# Designing a minibinder for a fungal trafficking protein particle complex subunit

The target is a trafficking protein particle complex subunit from fungi.

Target sequence: MSSYYFAIVGATDNPIYETEIIPSSRSSALVDSNRQRDEHKHLNQFIIHAALDVVEEYQWNTTAMYLKSIDRFNEFYVSCFVTAGNVKFMLLHDQKSEDSIKQFFTEVYELYVKILMNPFYEKNSTITNPSFDNRIKLAARRFL

Starting binder: PSYEEEQEILEKELKEIYPKVKKLRKEFRKKVKEAKNKEELSEVFLKSLKKNFPLHKRARKARRKVRGEMAEKVLKEIRELKQEQINVFEILQ

Modelled complex:
């Protein structure tokens, strides 16, 4: 696995946003076949959705938004941040710094709140705004 | 619908999901054993992931409101299938 995977999952378990993140330690270009890209995409999506069952167990026992690492995938972990509206930020990573992950999620939260302030944005719908996508990727480069 | 009626509907949903996940897991193991090369194994892996997404989503929706033995059985099967799929993915790498 050569990249991180970040997803925002809506309150109704729908994908709002998803992207691959290449951590700066692996900025070298990687060439995958179309089959390998499909396998990684589907596996990443399945891992994130399976981890949501663990998130819901933790939500019964805590009031914290940042849940830290809640699930594991070989050498990688899934970390989660849950908003008051039950929107989940999910990151599949091998980052060793909890502070880096928390800073990334905090930045994502600020960006997400700005999306919610747009009166034309329907809650829990897909975010297609290119500015949002660019800012997520900048935050990932800065903190991850 | 009343609280009791919703609980019955969701428990029925979990009871329908459980054998489907078990069947998919059993079929996955069988097809993995039958695969003759990495290309066949990759196809088995991808088909399994695509079939499991909608069942997993349905299970989460029901489990959000219903707790109990059946909900735990469904969750366990999904987690075991996840691990089996991860093991196959490692072989494909």

All structures and binding changes here are computed predictions, not laboratory measurements.

## Around the target's Glu39 and Asn74

Q: Round 1 makes p.Ser42Gly and p.Glu90Asp in the binder. Ser42, in helix 2, hydrogen-bonds to target Glu39, and Glu90, in helix 3, to target Asn74. Where does the variant land relative to the parent sequence, the best design so far?

A: Far below it in predicted binding. No reliable complex emerges, so neither the new contacts nor the cause can be read.

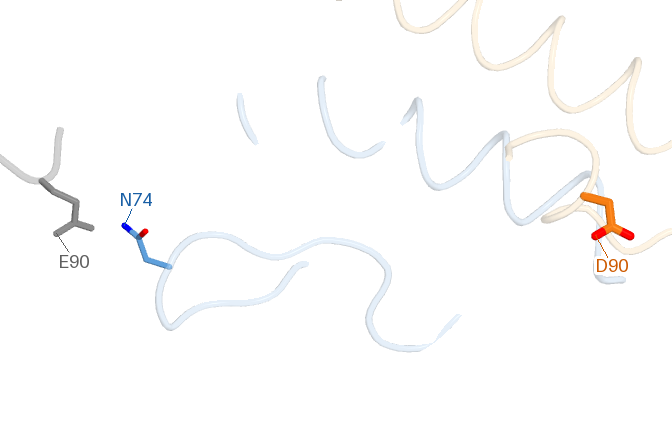
Binder p.Glu90Asp near target Asn74, overlaid on the parent's pose, with the old side chain gray, the new one orange and target residues blue. Dashes in these pictures mark polar contacts in a single prediction; the text goes by what most predictions agree on, which may be fewer bonds.

Q: Round 2 brings p.Glu39Gln, p.Leu49Val and p.Glu72Leu. Binder Glu39 grazes target Arg35, Leu49 rests on target His42, Leu43 and Phe46, and Glu72 has no steady partner. Would the complex be more or less stable?

A: Much less stable, by prediction, with no dependable pose. Valine is shorter than leucine and less suited to a helix, so it may underfill this patch, though the other mutations could contribute.

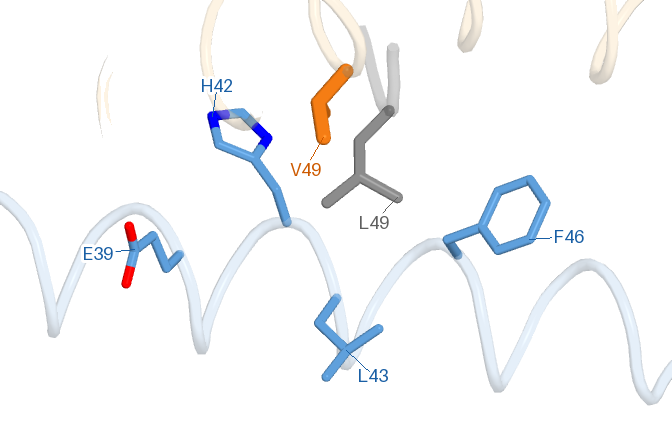
Binder p.Leu49Val overlaid on the parent's pose, by target Glu39, His42, Leu43 and Phe46.

Q: Round 3 combines p.Arg67Leu, p.Arg79Asn and p.Ile86Met. The binder's loop residue Arg67 pairs with target Glu57, Arg79 brushes target Val54, and Ile86 lies against target Phe73. Weaker or stronger?

A: Much weaker in the prediction, and the binder's placement is uncertain. Removing positive charge opposite an acidic surface may hurt, as may the more flexible methionine.

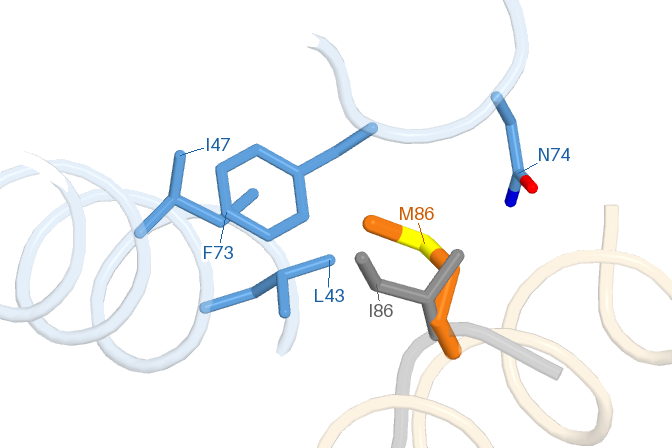
Binder p.Ile86Met with target Leu43, Ile47, Phe73 and Asn74.

Q: Round 4 tries p.Glu39Asp, p.Ser42Gly and p.Val66Tyr. Binder Glu39 only skims target Arg35, Ser42 bonds to target Glu39, and Val66 sits in a loop without lasting target contact. Does the variant land above or below the parent sequence?

A: Above it in predicted binding, and all three mutations carry forward. Asp39 forms a salt bridge with target Arg35, Gly42 gives up the hydrogen bond, and Tyr66 finds no steady partner. Binder Arg64 also meets target Thr12 but loses its bridge to Glu56. The new charge pair plausibly helps, though it is not tested alone. Gly42 appeared in round 1 too, so its effect evidently cannot be judged apart from its companions.

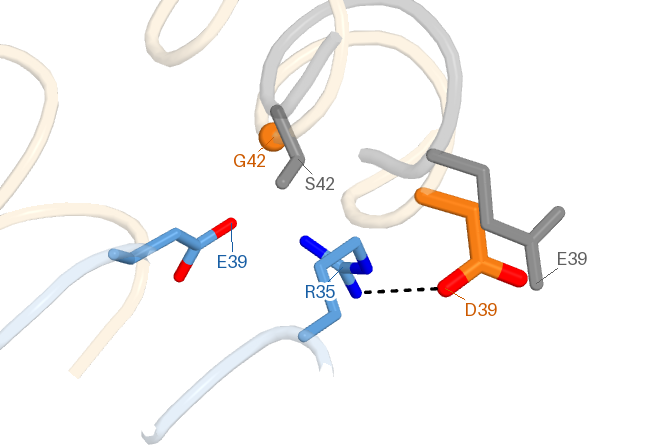
Binder p.Ser42Gly and p.Glu39Asp with target Arg35 and Glu39.

Q: Round 5 introduces p.Phe45Arg and p.Leu75Arg. Binder Phe45 covers target Glu39 and Leu43, while Leu75 leans on target Asp53. Would these arginines make the complex more or less stable?

A: Far less stable, as modelled, with no trustworthy pose. Although both sites face acids, the old side chains probably supply nonpolar packing that a charged group replaces poorly.

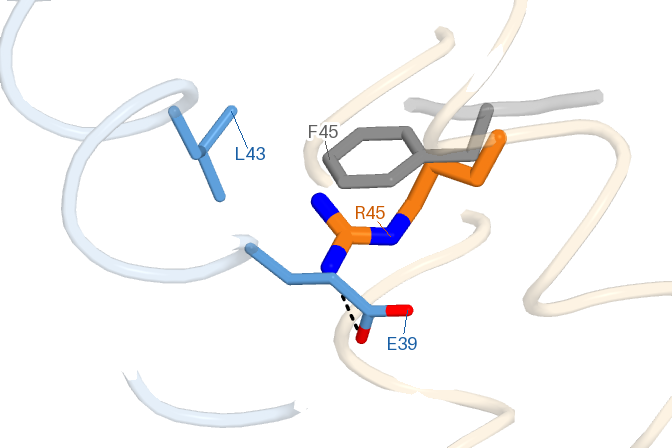
Binder p.Phe45Arg with target Glu39 and Leu43.

Q: Round 6 makes p.Arg63Phe, p.Asn87Val and p.Gln93Met. Binder Arg63 hovers by target Asp53, Glu56 and Glu57, Asn87 hydrogen-bonds to target Asn74, and the terminal Gln93 just reaches target His40. Is binding weaker or stronger?

A: Predicted binding is far weaker, and no clear arrangement appears. Each mutation puts a nonpolar group beside polar partners, a possible mismatch, and valine's side chain cannot keep the bond to Asn74.

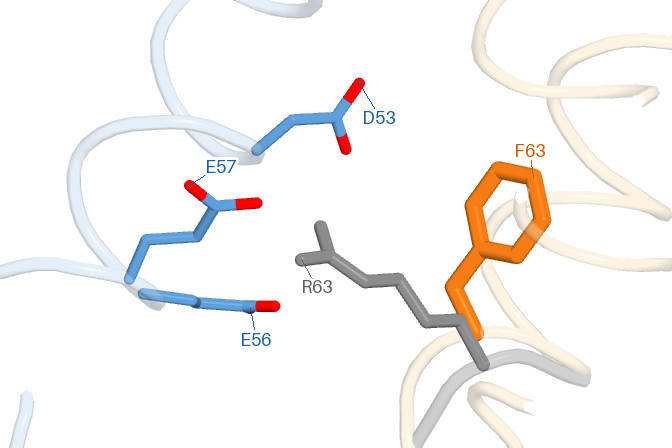
Binder p.Arg63Phe overlaid on the parent's pose, near target Asp53, Glu56 and Glu57.

## The target's Asp13, Asp53 and Glu56 patch

Q: Round 7 pairs p.Asn52Phe with p.Arg60Ile. Binder Asn52 touches target Phe46. Arg60, in helix 2, forms salt bridges with target Asp13, Asp53 and Glu56 and lies along Leu52. Where does this variant rank against the parent sequence?

A: Far below it, computationally, with its position unresolved. Isoleucine likely leaves the clustered acids without a countercharge, and Phe52 may add crowding.

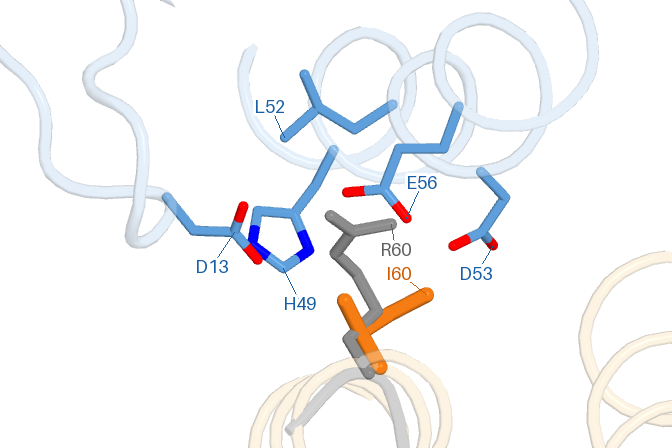
Binder p.Arg60Ile overlaid on the parent's pose, among target Asp13, His49, Leu52, Asp53 and Glu56.

Q: Round 8 tests p.Arg60Ala, p.Gln83Ser and p.Glu90Ser. Binder Arg60 bridges the target's acids, while Gln83 and Glu90 hydrogen-bond to target Asn74, with Glu90 close to the like-charged target Glu75. More or less stable?

A: The complex is expected to be much less stable, and no pose is convincing. Alanine offers neither charge nor reach, and the serines may fall short of Asn74. Any relief of repulsion from Glu75 seems insufficient.

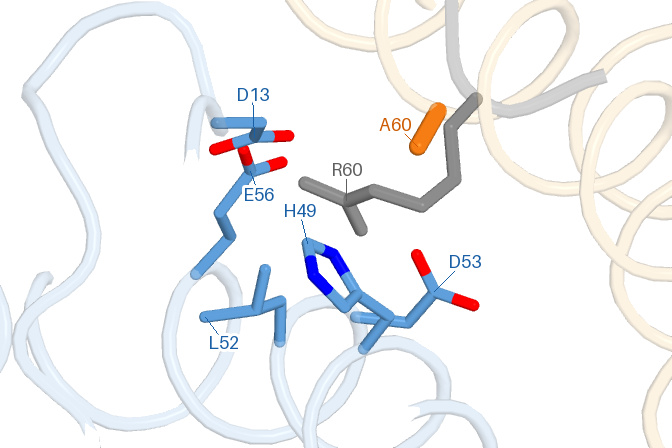
Binder p.Arg60Ala among target Asp13, His49, Leu52, Asp53 and Glu56.

Q: Round 9 applies p.Arg60Glu, p.Gln83Leu and p.Gln85Met. In the binder, Arg60 faces the same acids, Gln83 bonds to target Asn74, and Gln85 rests on target Phe46. Is this binder weaker or stronger?

A: Much weaker, by prediction, and it cannot be placed reliably. Glu60 would turn attraction into repulsion, and Leu83 lacks a side-chain group that could bond to Asn74.

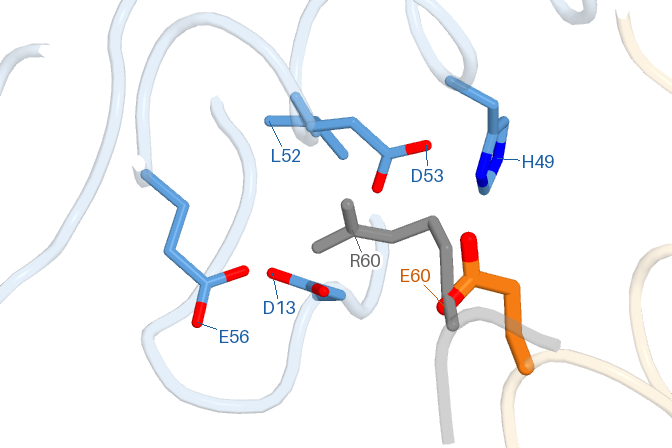
Binder p.Arg60Glu among target Asp13, His49, Leu52, Asp53 and Glu56.

Q: Round 10 makes p.Lys20Gln, p.Lys57Ile and p.Glu72Arg. Binder Lys57 grazes target His49, while Lys20, in helix 1, and Glu72 make no persistent target contact. Above or below the parent sequence?

A: Far below it in modelled binding. Ile57 settles against His49, and Gln20 and Arg72 remain unengaged. Target Phe46 gains contact with binder Ile78 and loses Gln85. These modest shifts do not explain the drop.

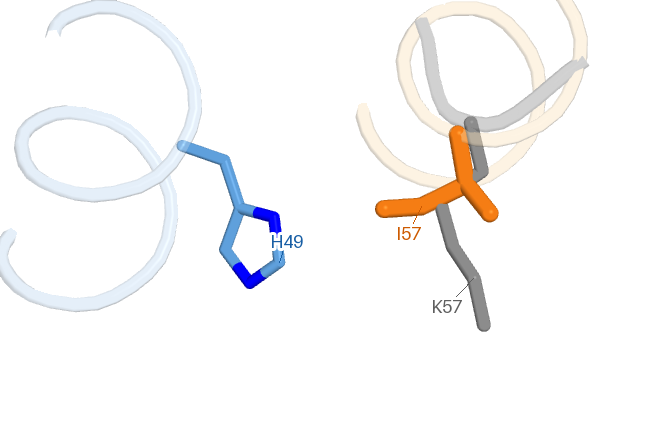
Binder p.Lys57Ile beside target His49.

Q: Round 11 introduces p.Arg60Tyr and p.Arg63Tyr. Binder Arg60 pairs with target Asp13, Asp53 and Glu56, and Arg63 lightly touches that patch and target Glu57. Would the complex gain or lose stability?

A: It is predicted to lose a great deal, and no credible pose remains. Tyrosine can donate a hydrogen bond but has no positive charge, which this patch appears to need.

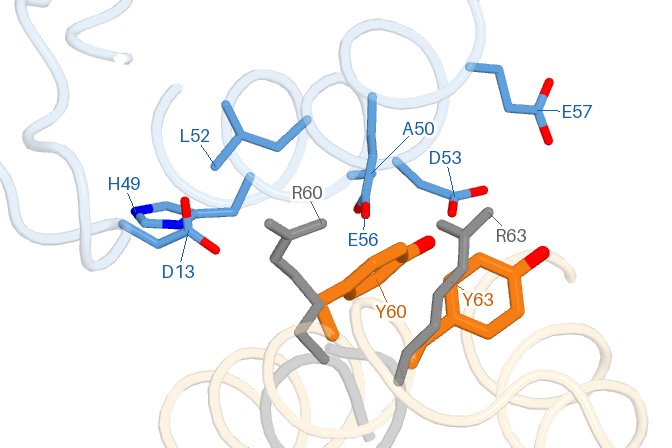
Binder p.Arg60Tyr and p.Arg63Tyr with target Asp13, His49, Ala50, Leu52, Asp53, Glu56 and Glu57.

Q: Round 12 combines p.Lys57Asp, p.Arg79His and p.Glu90Met. Binder Lys57 skims target His49, Arg79 now pairs with target Asp71 and lies on Phe73, and Glu90 bonds to target Asn74. Weaker or stronger?

A: Far weaker, as computed. Asp57 hydrogen-bonds to His49 but brings negative charge near target Asp13. His79 leaves Asp71 and Phe73 for target Ala50 and Asp53, and Met90 only brushes Asn74. The lost salt bridge and added repulsion may outweigh the new hydrogen bonds.

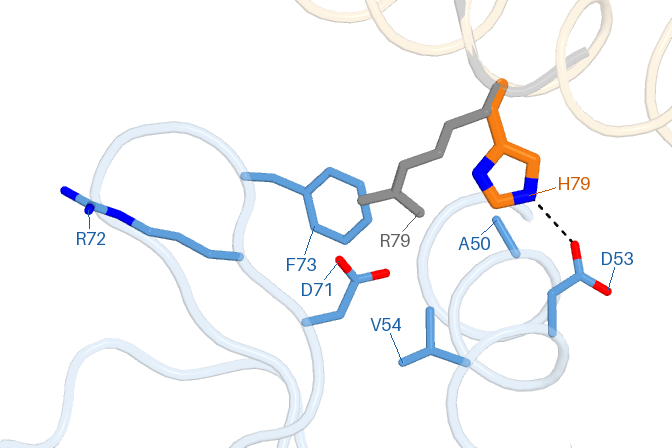
Binder p.Arg79His with target Ala50, Asp53, Val54, Asp71, Arg72 and Phe73.

## The target's Phe46 and its neighbors

Q: Round 13 brings p.Leu49Phe, p.Phe53Leu and p.Arg67Ile. Binder Leu49 contacts target His42 and Phe46, Phe53 contacts target Phe46 and His49, and Arg67 now has no steady partner. Where does the variant land relative to the parent sequence?

A: Far below it in the prediction, without a settled pose. Exchanging leucine and phenylalanine keeps the surface nonpolar but alters its shape. With round 2, this suggests that position 49 is sensitive to size, although neither round isolates it.

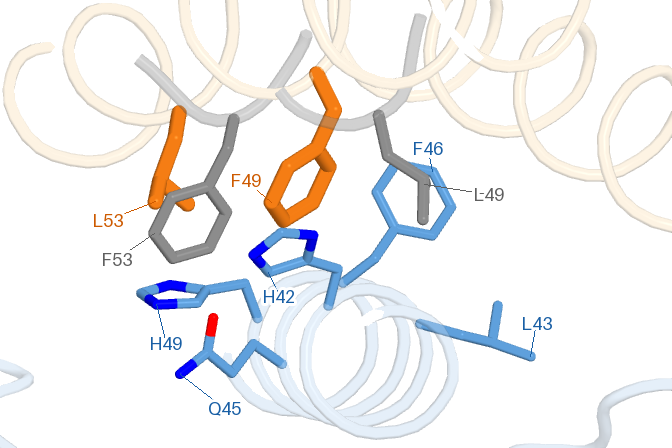
Binder p.Leu49Phe and p.Phe53Leu with target His42, Leu43, Gln45, Phe46 and His49.

Q: Round 14 makes p.Val74Thr and p.Lys82Leu, both in helix 3. Binder Val74 has no regular target contact, and Lys82 lies against target Phe46 and Ala50. Would the complex be more or less stable?

A: Much more stable, by prediction, and both mutations join the parent sequence. Leu82 nestles against target Phe46 and Phe73, while Thr74 still has no steady contact. Phe46 also gains binder His56 and loses Gln85. Leucine probably suits these aromatic rings because it fills the space without burying a charge, though a contribution from Thr74 cannot be excluded.

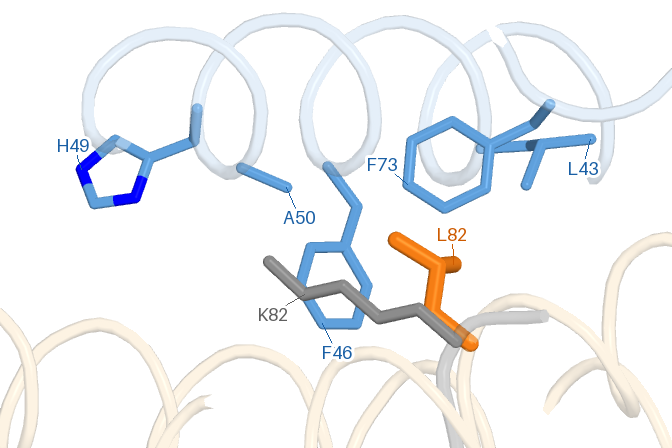
Binder p.Lys82Leu with target Leu43, Phe46, His49, Ala50 and Phe73.

Q: Round 15 tries p.Asn52Tyr, p.Arg60Val and p.Arg79Tyr. Binder Asn52 touches target Phe46, Arg60 bridges the acidic patch near target Lys88, and Arg79 pairs with target Asp71. Weaker or stronger?

A: Predicted binding is much weaker, with no dependable structure. Neither arginine's salt bridges can survive these mutations, a likely cause. As in round 7, a large ring at position 52 may also fit poorly.

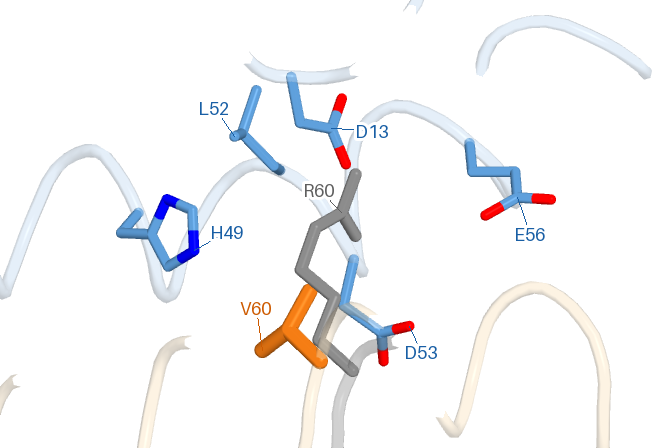
Binder p.Arg60Val among target Asp13, His49, Leu52, Asp53 and Glu56.

## Near the target's Phe76 and Glu57

Q: Round 16 pairs p.Leu46Met with p.Glu90Asp. Binder Leu46 rests on target Glu39 and His42. Glu90 bonds to target Asn74, touches Phe76 and sits near Glu75. Where does the variant rank against the parent sequence?

A: About on par in predicted binding, so the parent stays. Met46 keeps the same partners, and Asp90 keeps the hydrogen bond and the nearby like charge while losing Phe76. Binder Lys50 and Arg63 lose salt bridges, but Arg64 gains a bond to the backbone of target Thr12. Both mutations preserve the original chemistry, which may explain the tolerance. Round 1's drop thus seems to depend on context.

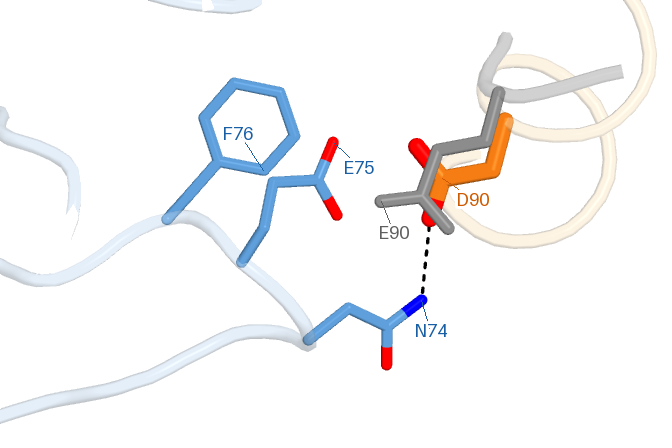
Binder p.Glu90Asp with target Asn74, Glu75 and Phe76.

Q: Round 17 makes p.Lys38Met and p.Arg63Asn. Binder Lys38 grazes target Arg35, and Arg63 now forms a salt bridge with target Glu57. More or less stable?

A: About equally stable, as modelled, and neither mutation is kept. Both new residues lack steady target contacts, while binder Gln83 picks up target Phe73. The Glu57 bridge appears dispensable, so the drops in rounds 6 and 11 more likely reflect aromatic bulk at position 63 or the accompanying mutations.

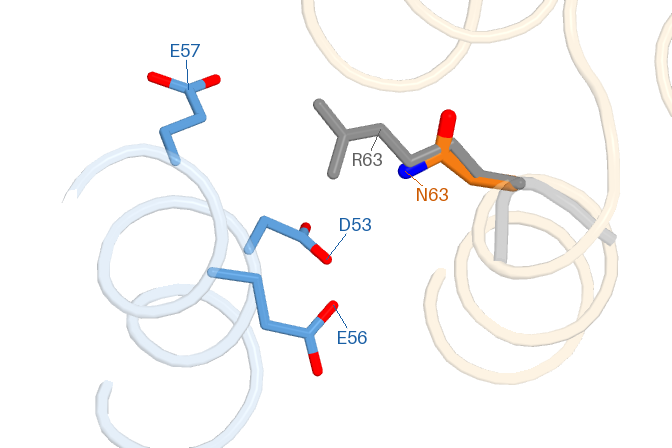
Binder p.Arg63Asn near target Asp53, Glu56 and Glu57.

Q: Round 18 combines p.Arg64Lys, p.Ile86Val and p.Glu90Ile. Binder Arg64 pairs with target Asp13 and Glu56 and bonds to Ala11's backbone. Ile86 contacts target Leu43, Ile47, Phe73 and Phe76, and Glu90 bonds to target Asn74. Weaker or stronger?

A: Neither, by prediction, and the parent sequence stands. Lys64 retains only Asp13, Val86 loses just Ile47, and Ile90 lies against Asn74 and Phe76 without a hydrogen bond. Keeping the charge at 64 and a branched nonpolar group at 86 may suffice, and removing the acid near target Glu75 could offset the losses.

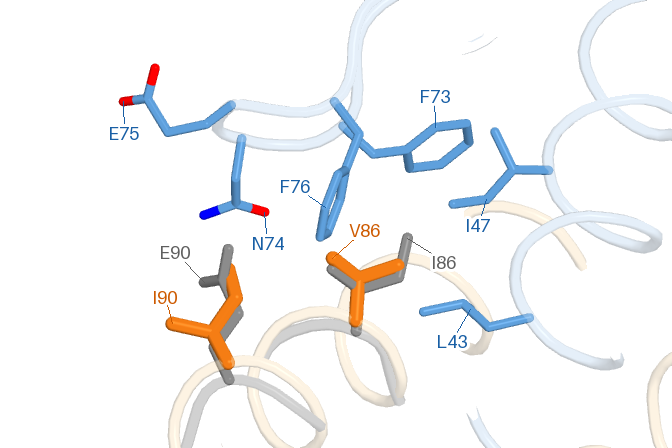
Binder p.Ile86Val and p.Glu90Ile with target Leu43, Ile47, Phe73, Asn74, Glu75 and Phe76.

Q: Round 19 introduces p.Asn52Ala and p.Leu75Tyr. Binder Asn52 touches target Phe46, and Leu75 rests on target Asp53. Above or below the parent sequence?

A: Roughly level in computed binding, so the parent is retained. Ala52 and Tyr75 keep the same partners. Binder Leu82 gains target Ile47, while Leu49 loses Phe46. Position 52 apparently does not need its amide, and position 75 seems to accept a larger uncharged side chain.

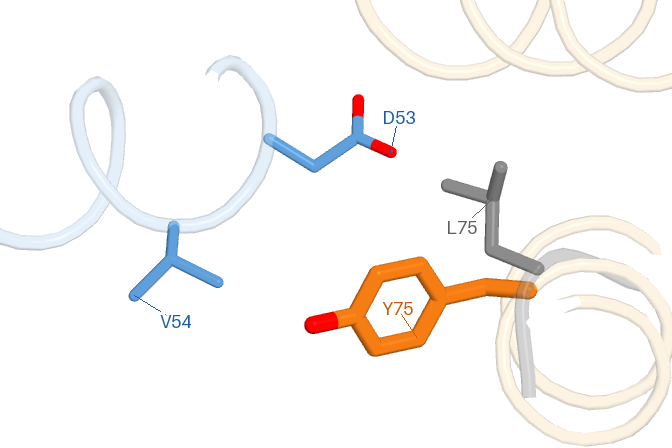
Binder p.Leu75Tyr beside target Asp53 and Val54.

## What the target wants from a binder

The best design comes from round 14 and carries p.Glu39Asp, p.Ser42Gly, p.Val66Tyr, p.Val74Thr and p.Lys82Leu. Its interface is predicted with confidence, and its computed binding is far better than the starting binder's.

Final sequence: PSYEEEQEILEKELKEIYPKVKKLRKEFRKKVKEAKNKDELGEVFLKSLKKNFPLHKRARKARRKYRGEMAEKTLKEIRELLQEQINVFEILQ

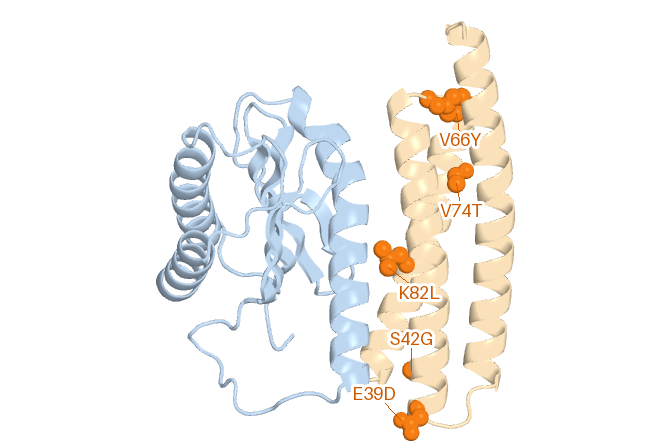
The final complex, with the target pale blue, the binder pale orange and side chains that differ from the start as orange spheres.

The predictions favor a closely fitted nonpolar face over target Leu43, Phe46, Phe73 and Phe76, supplied by binder Phe45, Leu49, Phe53, Leu82, Phe89 and isoleucine or valine at 86. Around it they favor complementary charges: binder Arg60 at target Asp13, Asp53 and Glu56, arginine or lysine at 64 alongside it, Arg79 at target Asp71, and Asp39 at target Arg35. Binder Gln83 and Asn87 provide hydrogen bonds to target Asn74. Binder positions 46, 63, 75 and 90 allow some variation, as does 52 if it stays small.

The predictions argue against replacing Arg60 or Arg79, putting charge into the packing positions, reshaping Leu49 and Phe53, adding an acid near target Asp13, or placing rings at 52 and 63. Because every round changes several residues together, each of these preferences remains an inference.